# Designing a nanobody against phosphoribosyl-AMP cyclohydrolase

The target is a phosphoribosyl-AMP cyclohydrolase from Geodia barretti, possibly a single domain of the protein. Its binding site combines an exposed strand with nonpolar side chains from two helices. Every structure and outcome here comes from prediction, and nothing has been measured.

Target sequence: MKILSELKYDRDGLVAAVIQDETNNEILMVGYMNTEAIRETLNAGRVCFWSRSRQKLWIKGETSGHTQTVKSIAVDCDGDALLIKG

Starting nanobody: EVQLLESGGGLVQAGDSLRLSCAASGRTLIILAMGWFRQAPGKEREFVAAINLVDDSTYYADSVKGRFTISRDNAKNTVYLQMNSLKPEDTAIYYCAAITTPGPYNAYDEGEYNYWGQGTQVTVSS

Predicted structure:
């Protein structure tokens, strides 16, 4: 996907992902994604982050059962963050 | 926030080829899949073809398999429909559509598509 290749990843290949409630725009959390995490979020429709410490993907709320369902993903105008509505 | 613009329609003779393009603008929203639907006069709109922009999976209606090919431009947010061996029954307004809701979807179901173009006319004369 061209839009993913144009993101301004940091030195570790990550972009910030801001998760926002789609109904009231409250910021629910901030995490980080590499391209694999973004693709998994798109495919599964659930927020998937990249863990620097564990060097793997993780799904927010997977253990608790409170996963974050995704309604849309947008790139901010600077191309250095994702806005994820859920 | 996504605008879809179809181009490439026109009048051709049976057996000819035609290539439709759909350009997506408003690049803030990530598009999961794009597809083509068509509507002939007096008929319901029907699915033609779709492509998943994450994994390049493709989907075709049975009536166009082997004749039509959907593809995308990796450098642009643009999808193409190559239409070969055109028949008079392919005459329709062709609509581009996009899915922007992440997760599993049924590519054949027009209800999955969140954004629609205004359509381009394809007329195939015998």
């Amino acid at each position: 996907m061209k839009i993913l290749s144009e993101l301004k990843y940091d030195r570790d290949g990550l972009v910030a992902a801001v998760i926002q409630d789609e109904t009231n725009n409250e910021i629910l959390m901030v995490g980080y994604m590499n391209t694999e995490a973004i693709r998994e979020t798109l495919n599964a429709g659930r927020v998937c982050f990249w863990s620097r410490s564990r060097q793997k993907l993780w799904i927010k709320g997977e253990t608790s059962g409170h996963t974050q369902t995704v309604k849309s993903i947008a790139v901010d105008c600077d191309g250095d963050a994702l806005l994820i509505k859920g | 926030e996504v605008q879809l613009l179809e181009s490439g329609g026109g009048l051709v003779q049976a057996g000819d080829s035609l290539r439709l393009s759909c350009a997506a603008s408003g690049r803030t929203l990530i598009i999961l899949a794009m597809g083509w639907f068509r509507q002939a006069p007096g008929k319901e709109r029907e699915f033609v073809a779709a492509i998943n922009l994450v994994d390049d999976s493709t989907y075709y209606a049975d009536s166009v398999k082997g004749r039509f090919t959907i593809s995308r431009d990796n450098a642009k947010n643009t999808v193409y429909l190559q239409m070969n061996s055109l028949k008079p029954e392919d005459t329709a307004i062709y609509y581009c559509a996009a899915i922007t809701t992440p997760g599993p979807y049924n590519a054949y179901d027009e209800g999955e598509y969140n954004y629609w173009g205004q359509g381009t006319q394809v007329t195939v004369s015998s």

Residues are numbered sequentially along each chain, without an antibody numbering scheme. The target's strand runs from Lys71 to Val75, flanked by helical Ile3 and Leu42. In the nanobody's CDR1 loop, Thr28 and Ile30 form backbone hydrogen bonds with target Val75 and Ile73. Val54 in CDR2 leans against target Leu42. In CDR3, Pro102 nestles among target Leu42, Val70 and Ile73, while Gly103 bonds to the Leu42 backbone.

Each candidate is compared with the baseline, the best design so far. All swaps are in the binder.

## Leu29Tyr/Leu53Val

Should the binder carry Leu29Tyr/Leu53Val, its predicted affinity falls. Tyr29 lies against target Ser72 and Ala74, which leucine only grazed, and Val53 in CDR2 closes on target Met1. The added contact does not explain the loss, and the starting design remains the baseline.

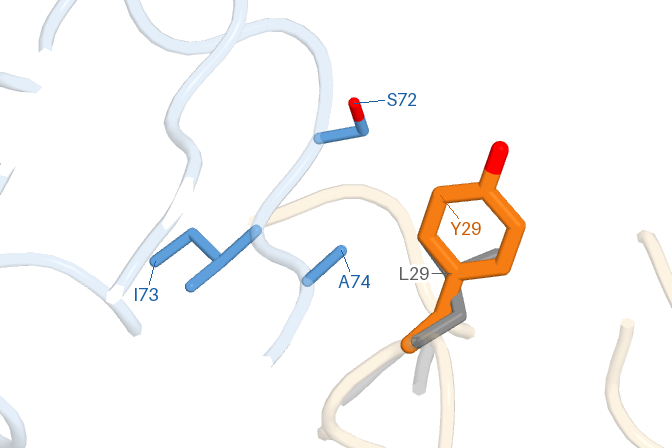
Leu29Tyr beside target Ser72, Ile73 and Ala74, with the old side chain gray, the new one orange and target residues blue. Here and below, any dashes link polar atoms that lie close in one sampled model; the text follows the consensus of the predictions, so the two can differ.

## Thr28Arg/Thr100Ile

Thr28Arg/Thr100Ile is worth a look because it improves predicted binding. Arg28 keeps the backbone bond to target Val75 and now also rests against that residue, as its long aliphatic stem allows. Ile100, like threonine, only brushes target Lys71 and Ser72. Binder Leu29 settles onto target Ala74, and binder Thr101 gains a hydrogen bond to the Lys71 backbone. A closer fit along the strand may explain the gain, and both swaps enter the baseline.

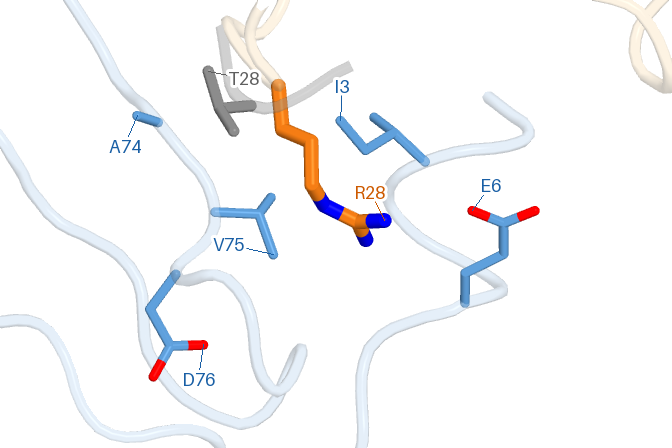
Thr28Arg with target Ile3, Glu6 and Ala74 to Asp76.

## Arg28Asp/Gly103Ala

In the Arg28Asp/Gly103Ala variant, the modelled interaction is greatly weakened. Asp28 keeps the backbone bond but loses the packing against target Val75, and its negative charge may suit nearby Glu6 and Asp76 poorly. Ala103 retains the bond to target Leu42 and adds contacts with Gly45 and Asn43, while binder Ile30 leaves Leu42. Either swap could be responsible, and neither is kept.

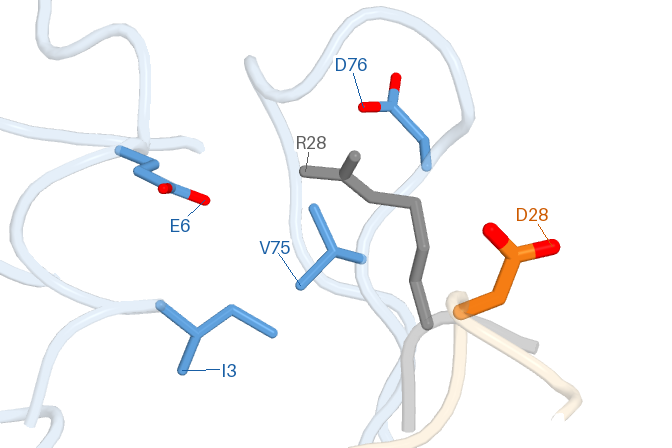
Arg28Asp with target Ile3, Glu6, Val75 and Asp76.

## Leu29Phe/Leu32Thr

Should the binder carry Leu29Phe/Leu32Thr, its expected affinity rises. The Phe29 ring covers target Ser72 as well as Ala74. Thr32 gives up leucine's faint contact with target Leu42, and binder Thr101 draws against target Lys71. The two swaps cannot be separated here, and both join the baseline.

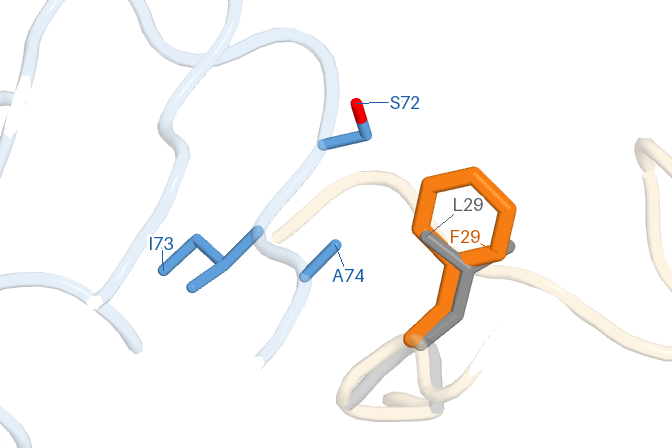
Leu29Phe over target Ser72, Ile73 and Ala74.

## Phe29Leu/Ile99Arg

Phe29Leu/Ile99Arg merits attention because it improves computed binding. Leu29 again covers only target Ala74, and position 99 in CDR3 has no lasting target contact before or after. The binder even loses a salt bridge from Arg28 to target Glu6, along with the contact between Ile30 and target Leu42. These changes do not account for the gain. This candidate becomes the baseline.

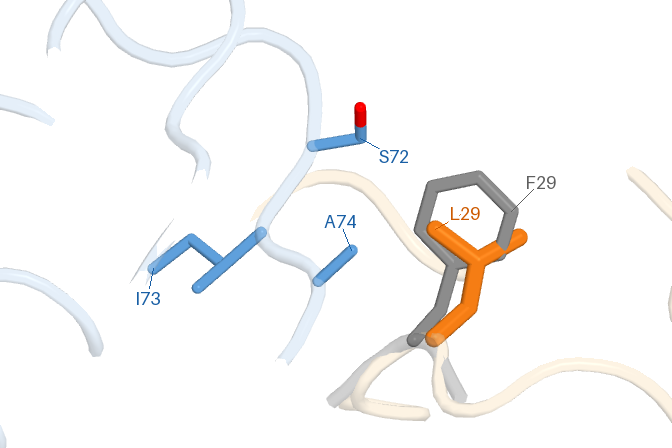
Phe29Leu over target Ser72, Ile73 and Ala74.

## Ile100Thr/Gly103Asn

In the Ile100Thr/Gly103Asn variant, the predicted interaction is much weaker. Ile100 rests on target Ser72 in the baseline, but threonine only skims it. Asn103 loses the backbone bond to target Leu42. Glycine adopts backbone shapes that are costly for most residues, which may matter at this helix end. The baseline stands.

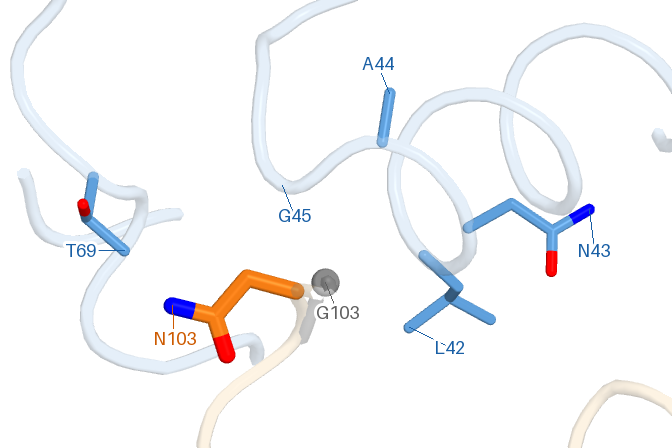
Gly103Asn near target Leu42 to Gly45 and Thr69.

## Arg28Tyr/Ile100Asp

Should the binder carry Arg28Tyr/Ile100Asp, its predicted affinity drops. Tyr28 reaches target Ile3, Glu6, Val75, Asp78 and Gly79, but trades the backbone bond with Val75 for one to Glu6. Binder Ile30 loses its bond to target Ile73, and Asp100 leaves Ser72. The new contacts apparently cannot compensate for the lost strand pairing, and both swaps are dropped.

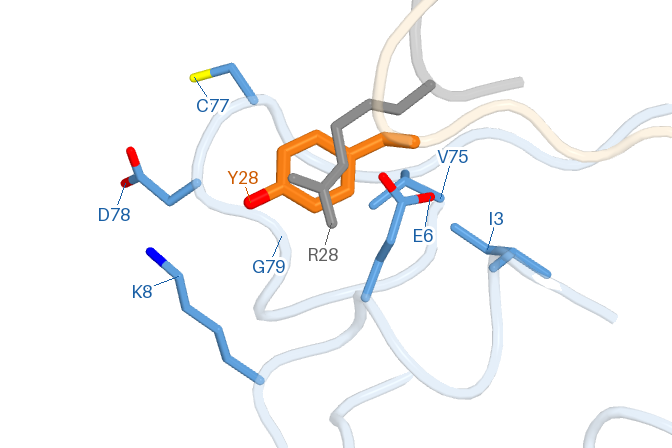
Arg28Tyr, with the old binder laid onto the new pose, near target Ile3, Glu6, Lys8, Val75 and Cys77 to Gly79.

## Thr101Glu/Pro102Phe

Thr101Glu/Pro102Phe is instructive because it severely impairs predicted binding. Glu101 loses threonine's hydrogen bond and packing at target Lys71. Phe102 keeps proline's partners, adding Ser72 and a backbone bond to Lys71, but binder Gly103 and Val54 both release target Leu42. The larger residues may displace the loop. Neither is retained.

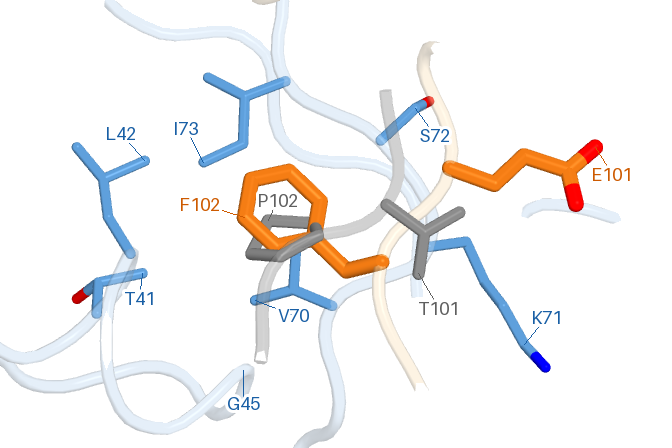
Thr101Glu/Pro102Phe with target Thr41, Leu42, Gly45 and Val70 to Ile73.

## Leu53Tyr/Thr101Phe

In the Leu53Tyr/Thr101Phe variant, the computed interaction weakens sharply. Tyr53 stays as marginal to target Met1 as leucine was. Phe101 still touches target Lys71 but has no hydroxyl to bond with its backbone, and binder Ile100 slips off Ser72. Packing alone seems a poor substitute for that bond, and the baseline is unchanged.

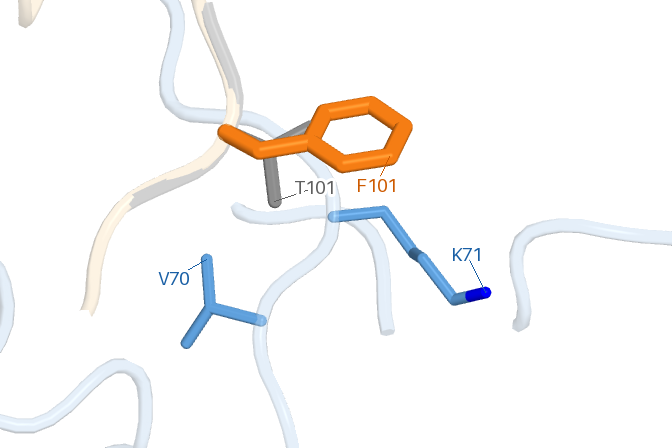
Thr101Phe beside target Val70 and Lys71.

## Leu29Phe/Glu112Asp

Should the binder carry Leu29Phe/Glu112Asp, its predicted affinity holds roughly steady. Phe29 regains target Ser72, while position 112 in CDR3 makes no stable contact either way. The ring thus seems to offer little over leucine, hinting that the earlier gains owe more to Leu32Thr and Ile99Arg. The baseline keeps Leu29 and Glu112.

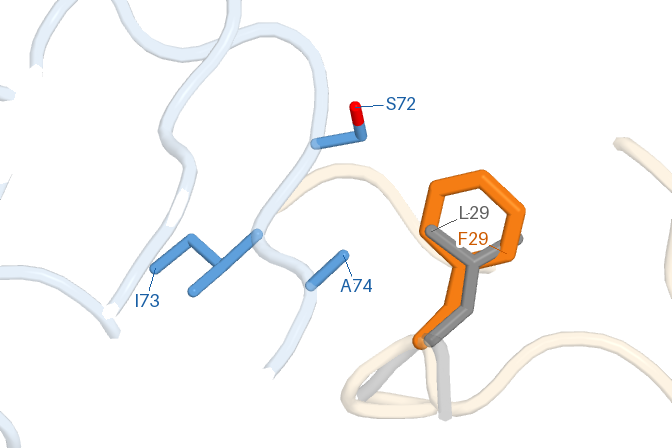
Leu29Phe against target Ser72, Ile73 and Ala74.

## Thr101Val/Pro102Asn

Thr101Val/Pro102Asn deserves a look because it greatly impairs modelled binding. The complex is too uncertain for contacts to be read. Valine lacks the hydroxyl available for bonding to target Lys71, and asparagine replaces the rigid, nonpolar ring that met Leu42, Val70 and Ile73. Either loss could unseat CDR3, and the candidate is set aside.

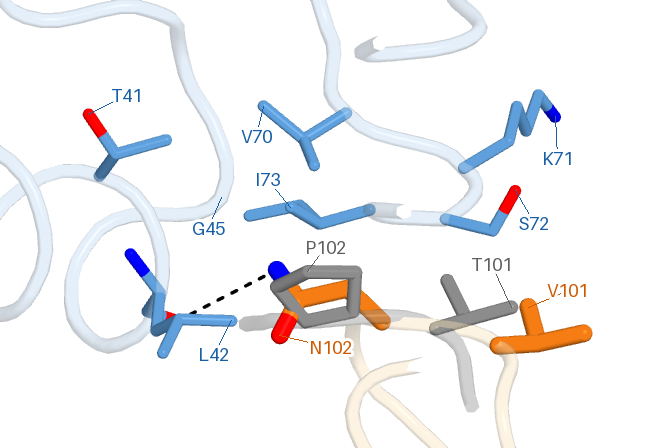
Thr101Val/Pro102Asn with target Thr41, Leu42, Gly45 and Val70 to Ile73.

## Ile30Met/Pro102Met

In the Ile30Met/Pro102Met variant, the expected interaction is far weaker. Met30 keeps isoleucine's contacts and adds target Leu42, while Met102 keeps proline's and adds Ser72. However, binder Ile100 and Thr101 lose their hold on the strand. Proline may therefore serve to position its neighbors as well as to fill space. The baseline stays.

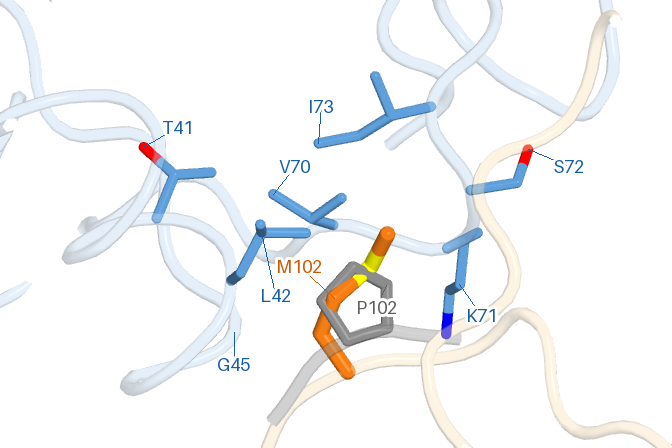
Pro102Met with target Thr41, Leu42, Gly45 and Val70 to Ile73.

## Thr32Tyr/Thr101Glu

Should the binder carry Thr32Tyr/Thr101Glu, its computed affinity falls steeply. Tyr32, like threonine, hardly reaches target Leu42. Glu101 lies against target Lys71 without the backbone bond, and binder Pro102 shifts from target Ile73 toward Gly45. An opposite charge beside the lysine apparently cannot replace that bond. Both swaps are discarded.

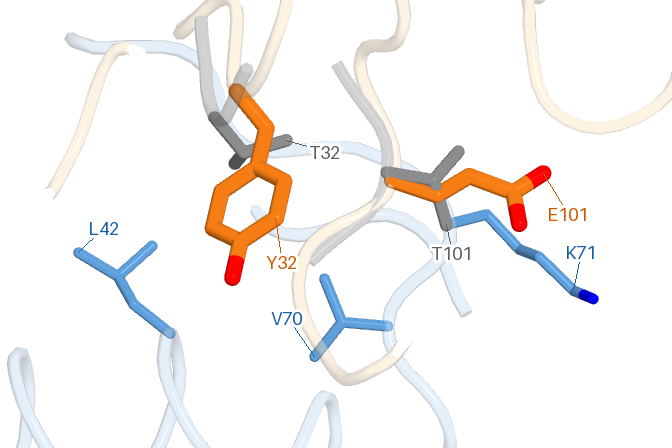
Thr32Tyr/Thr101Glu with target Leu42, Val70 and Lys71.

## Leu53Phe/Gly103Asp

Leu53Phe/Gly103Asp is informative because it strongly impairs predicted binding. Phe53 still only grazes target Met1. Asp103 loses the backbone bond to target Leu42, and binder Pro102 again moves from Ile73 toward Gly45. A side chain at 103 plausibly disturbs the loop's seating. The baseline holds.

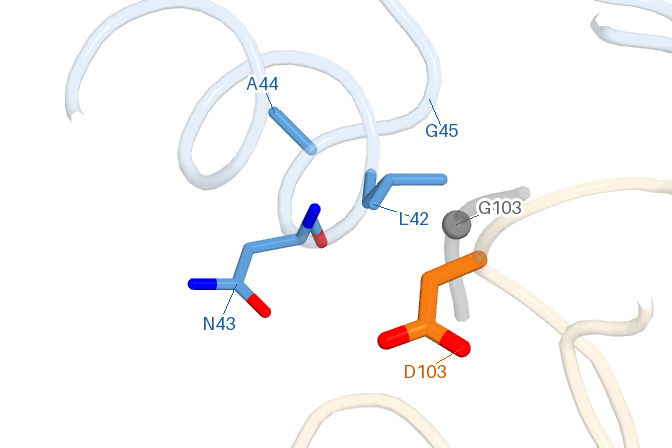
Gly103Asp beside target Leu42 to Gly45.

## Val54Ile/Gly103Ser

In the Val54Ile/Gly103Ser variant, the modelled interaction is weakened. Ile54 meets target Leu42 just as valine does. Ser103, small as it is, loses the Leu42 backbone bond, and binder Pro102 leaves target Ile73. The contacts point toward the serine as the cause, and neither swap is kept.

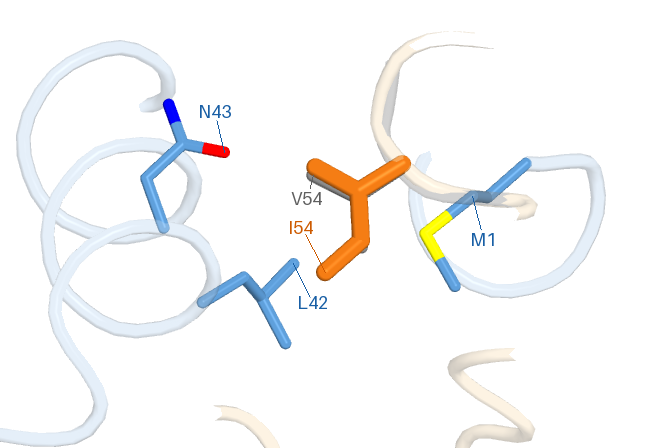
Val54Ile near target Met1, Leu42 and Asn43.

## Val54Ile/Thr101Asp

Should the binder carry Val54Ile/Thr101Asp, its expected affinity drops sharply. Ile54 now extends to target Arg39 and Asn43, but Asp101 loses the bond to Lys71. Binder Leu29 and Ile100 lose their packing, and Ile30 its bond to target Ile73. A charged carboxylate cannot donate a hydrogen bond as threonine can, which may loosen the whole strand contact. The baseline remains.

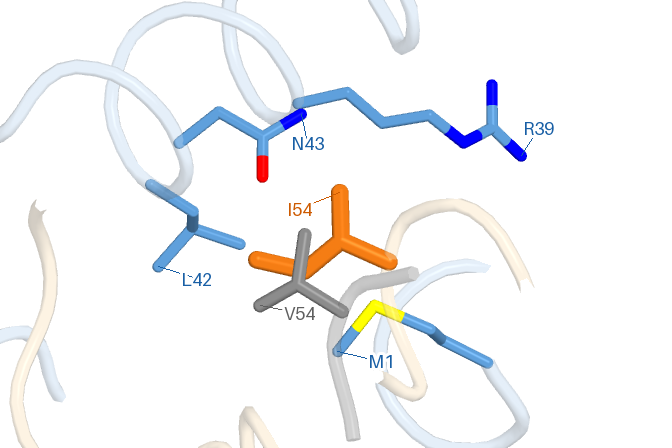
Val54Ile near target Met1, Arg39, Leu42 and Asn43.

## Leu29Ser/Ile100Ser

Leu29Ser/Ile100Ser repays study because it greatly impairs computed binding. Leucine and isoleucine cover target Ala74 and Ser72 respectively, whereas the serines only skim the strand. Short polar side chains probably leave these small residues too exposed. Neither swap is adopted.

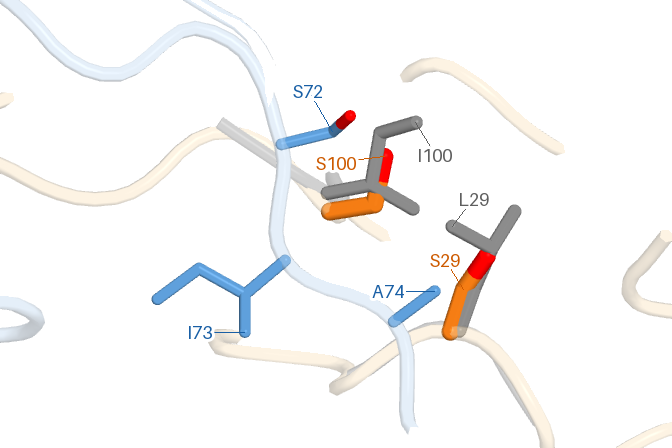
Leu29Ser/Ile100Ser along target Ser72, Ile73 and Ala74.

## Thr32Leu/Pro104Glu

In the Thr32Leu/Pro104Glu variant, the predicted interaction is weakened. Leu32 makes firmer contact with target Leu42 than threonine does. Glu104 brushes only target Asn43, where proline also brushed Ala44. The contacts explain little, though losing proline could make CDR3 more flexible. The baseline is retained.

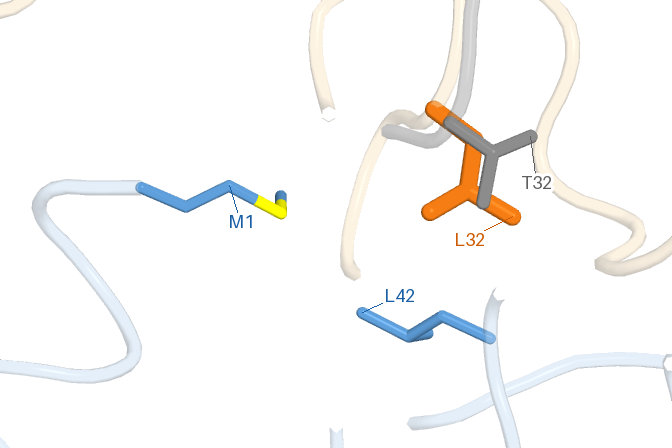
Thr32Leu near target Met1 and Leu42.

## Leu29Lys/Pro102Arg

Should the binder carry Leu29Lys/Pro102Arg, its predicted affinity falls steeply, and no reliable binding arrangement emerges. Both swaps put long, charged side chains where nonpolar ones met the target, at Ala74 and among Leu42, Val70 and Ile73. Burying those charges is probably costly, and the candidate is dropped.

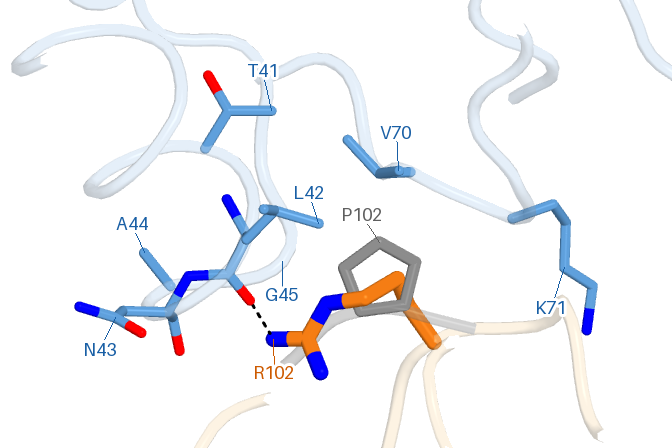
Pro102Arg with target Thr41 to Gly45, Val70 and Lys71.

## The resulting design

The best design is the baseline established by Phe29Leu/Ile99Arg, which differs from the start by Thr28Arg/Leu32Thr/Ile99Arg/Thr100Ile. It is predicted to bind far better than the starting nanobody, and its interface is modelled with confidence.

Final sequence: EVQLLESGGGLVQAGDSLRLSCAASGRRLIITAMGWFRQAPGKEREFVAAINLVDDSTYYADSVKGRFTISRDNAKNTVYLQMNSLKPEDTAIYYCAARITPGPYNAYDEGEYNYWGQGTQVTVSS

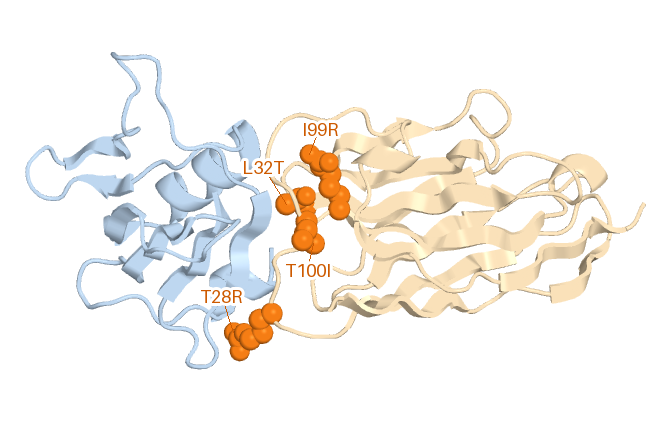
The final complex, with the target pale blue, the binder pale orange and the side chains that differ from the start as orange spheres.

## What the target wants

The predictions favor a binder that holds the target's exposed strand at both ends. In CDR1, Arg28 and Ile30 supply backbone bonds to target Val75 and Ile73, with Ile30 also covering Ile3. Position 29 suits leucine or phenylalanine over Ala74. In CDR3, the favored pattern is a nonpolar Ile100 over Ser72, a Thr101 hydroxyl for the Lys71 backbone, a compact Pro102 among Leu42, Val70 and Ile73, and Gly103 bonded to Leu42. Binder Val54 adds nonpolar support at Leu42, while Thr32 and Arg99 accompany gains that their contacts do not explain.

Because swaps come in pairs, individual roles remain inferences. Still, every candidate that replaces Thr101, Pro102 or Gly103 is predicted to bind less well. The predictions favor preserving those three, avoiding charged or small polar residues at 29 and 100, and avoiding extra bulk that comes at the cost of hydrogen bonds to the target's backbone.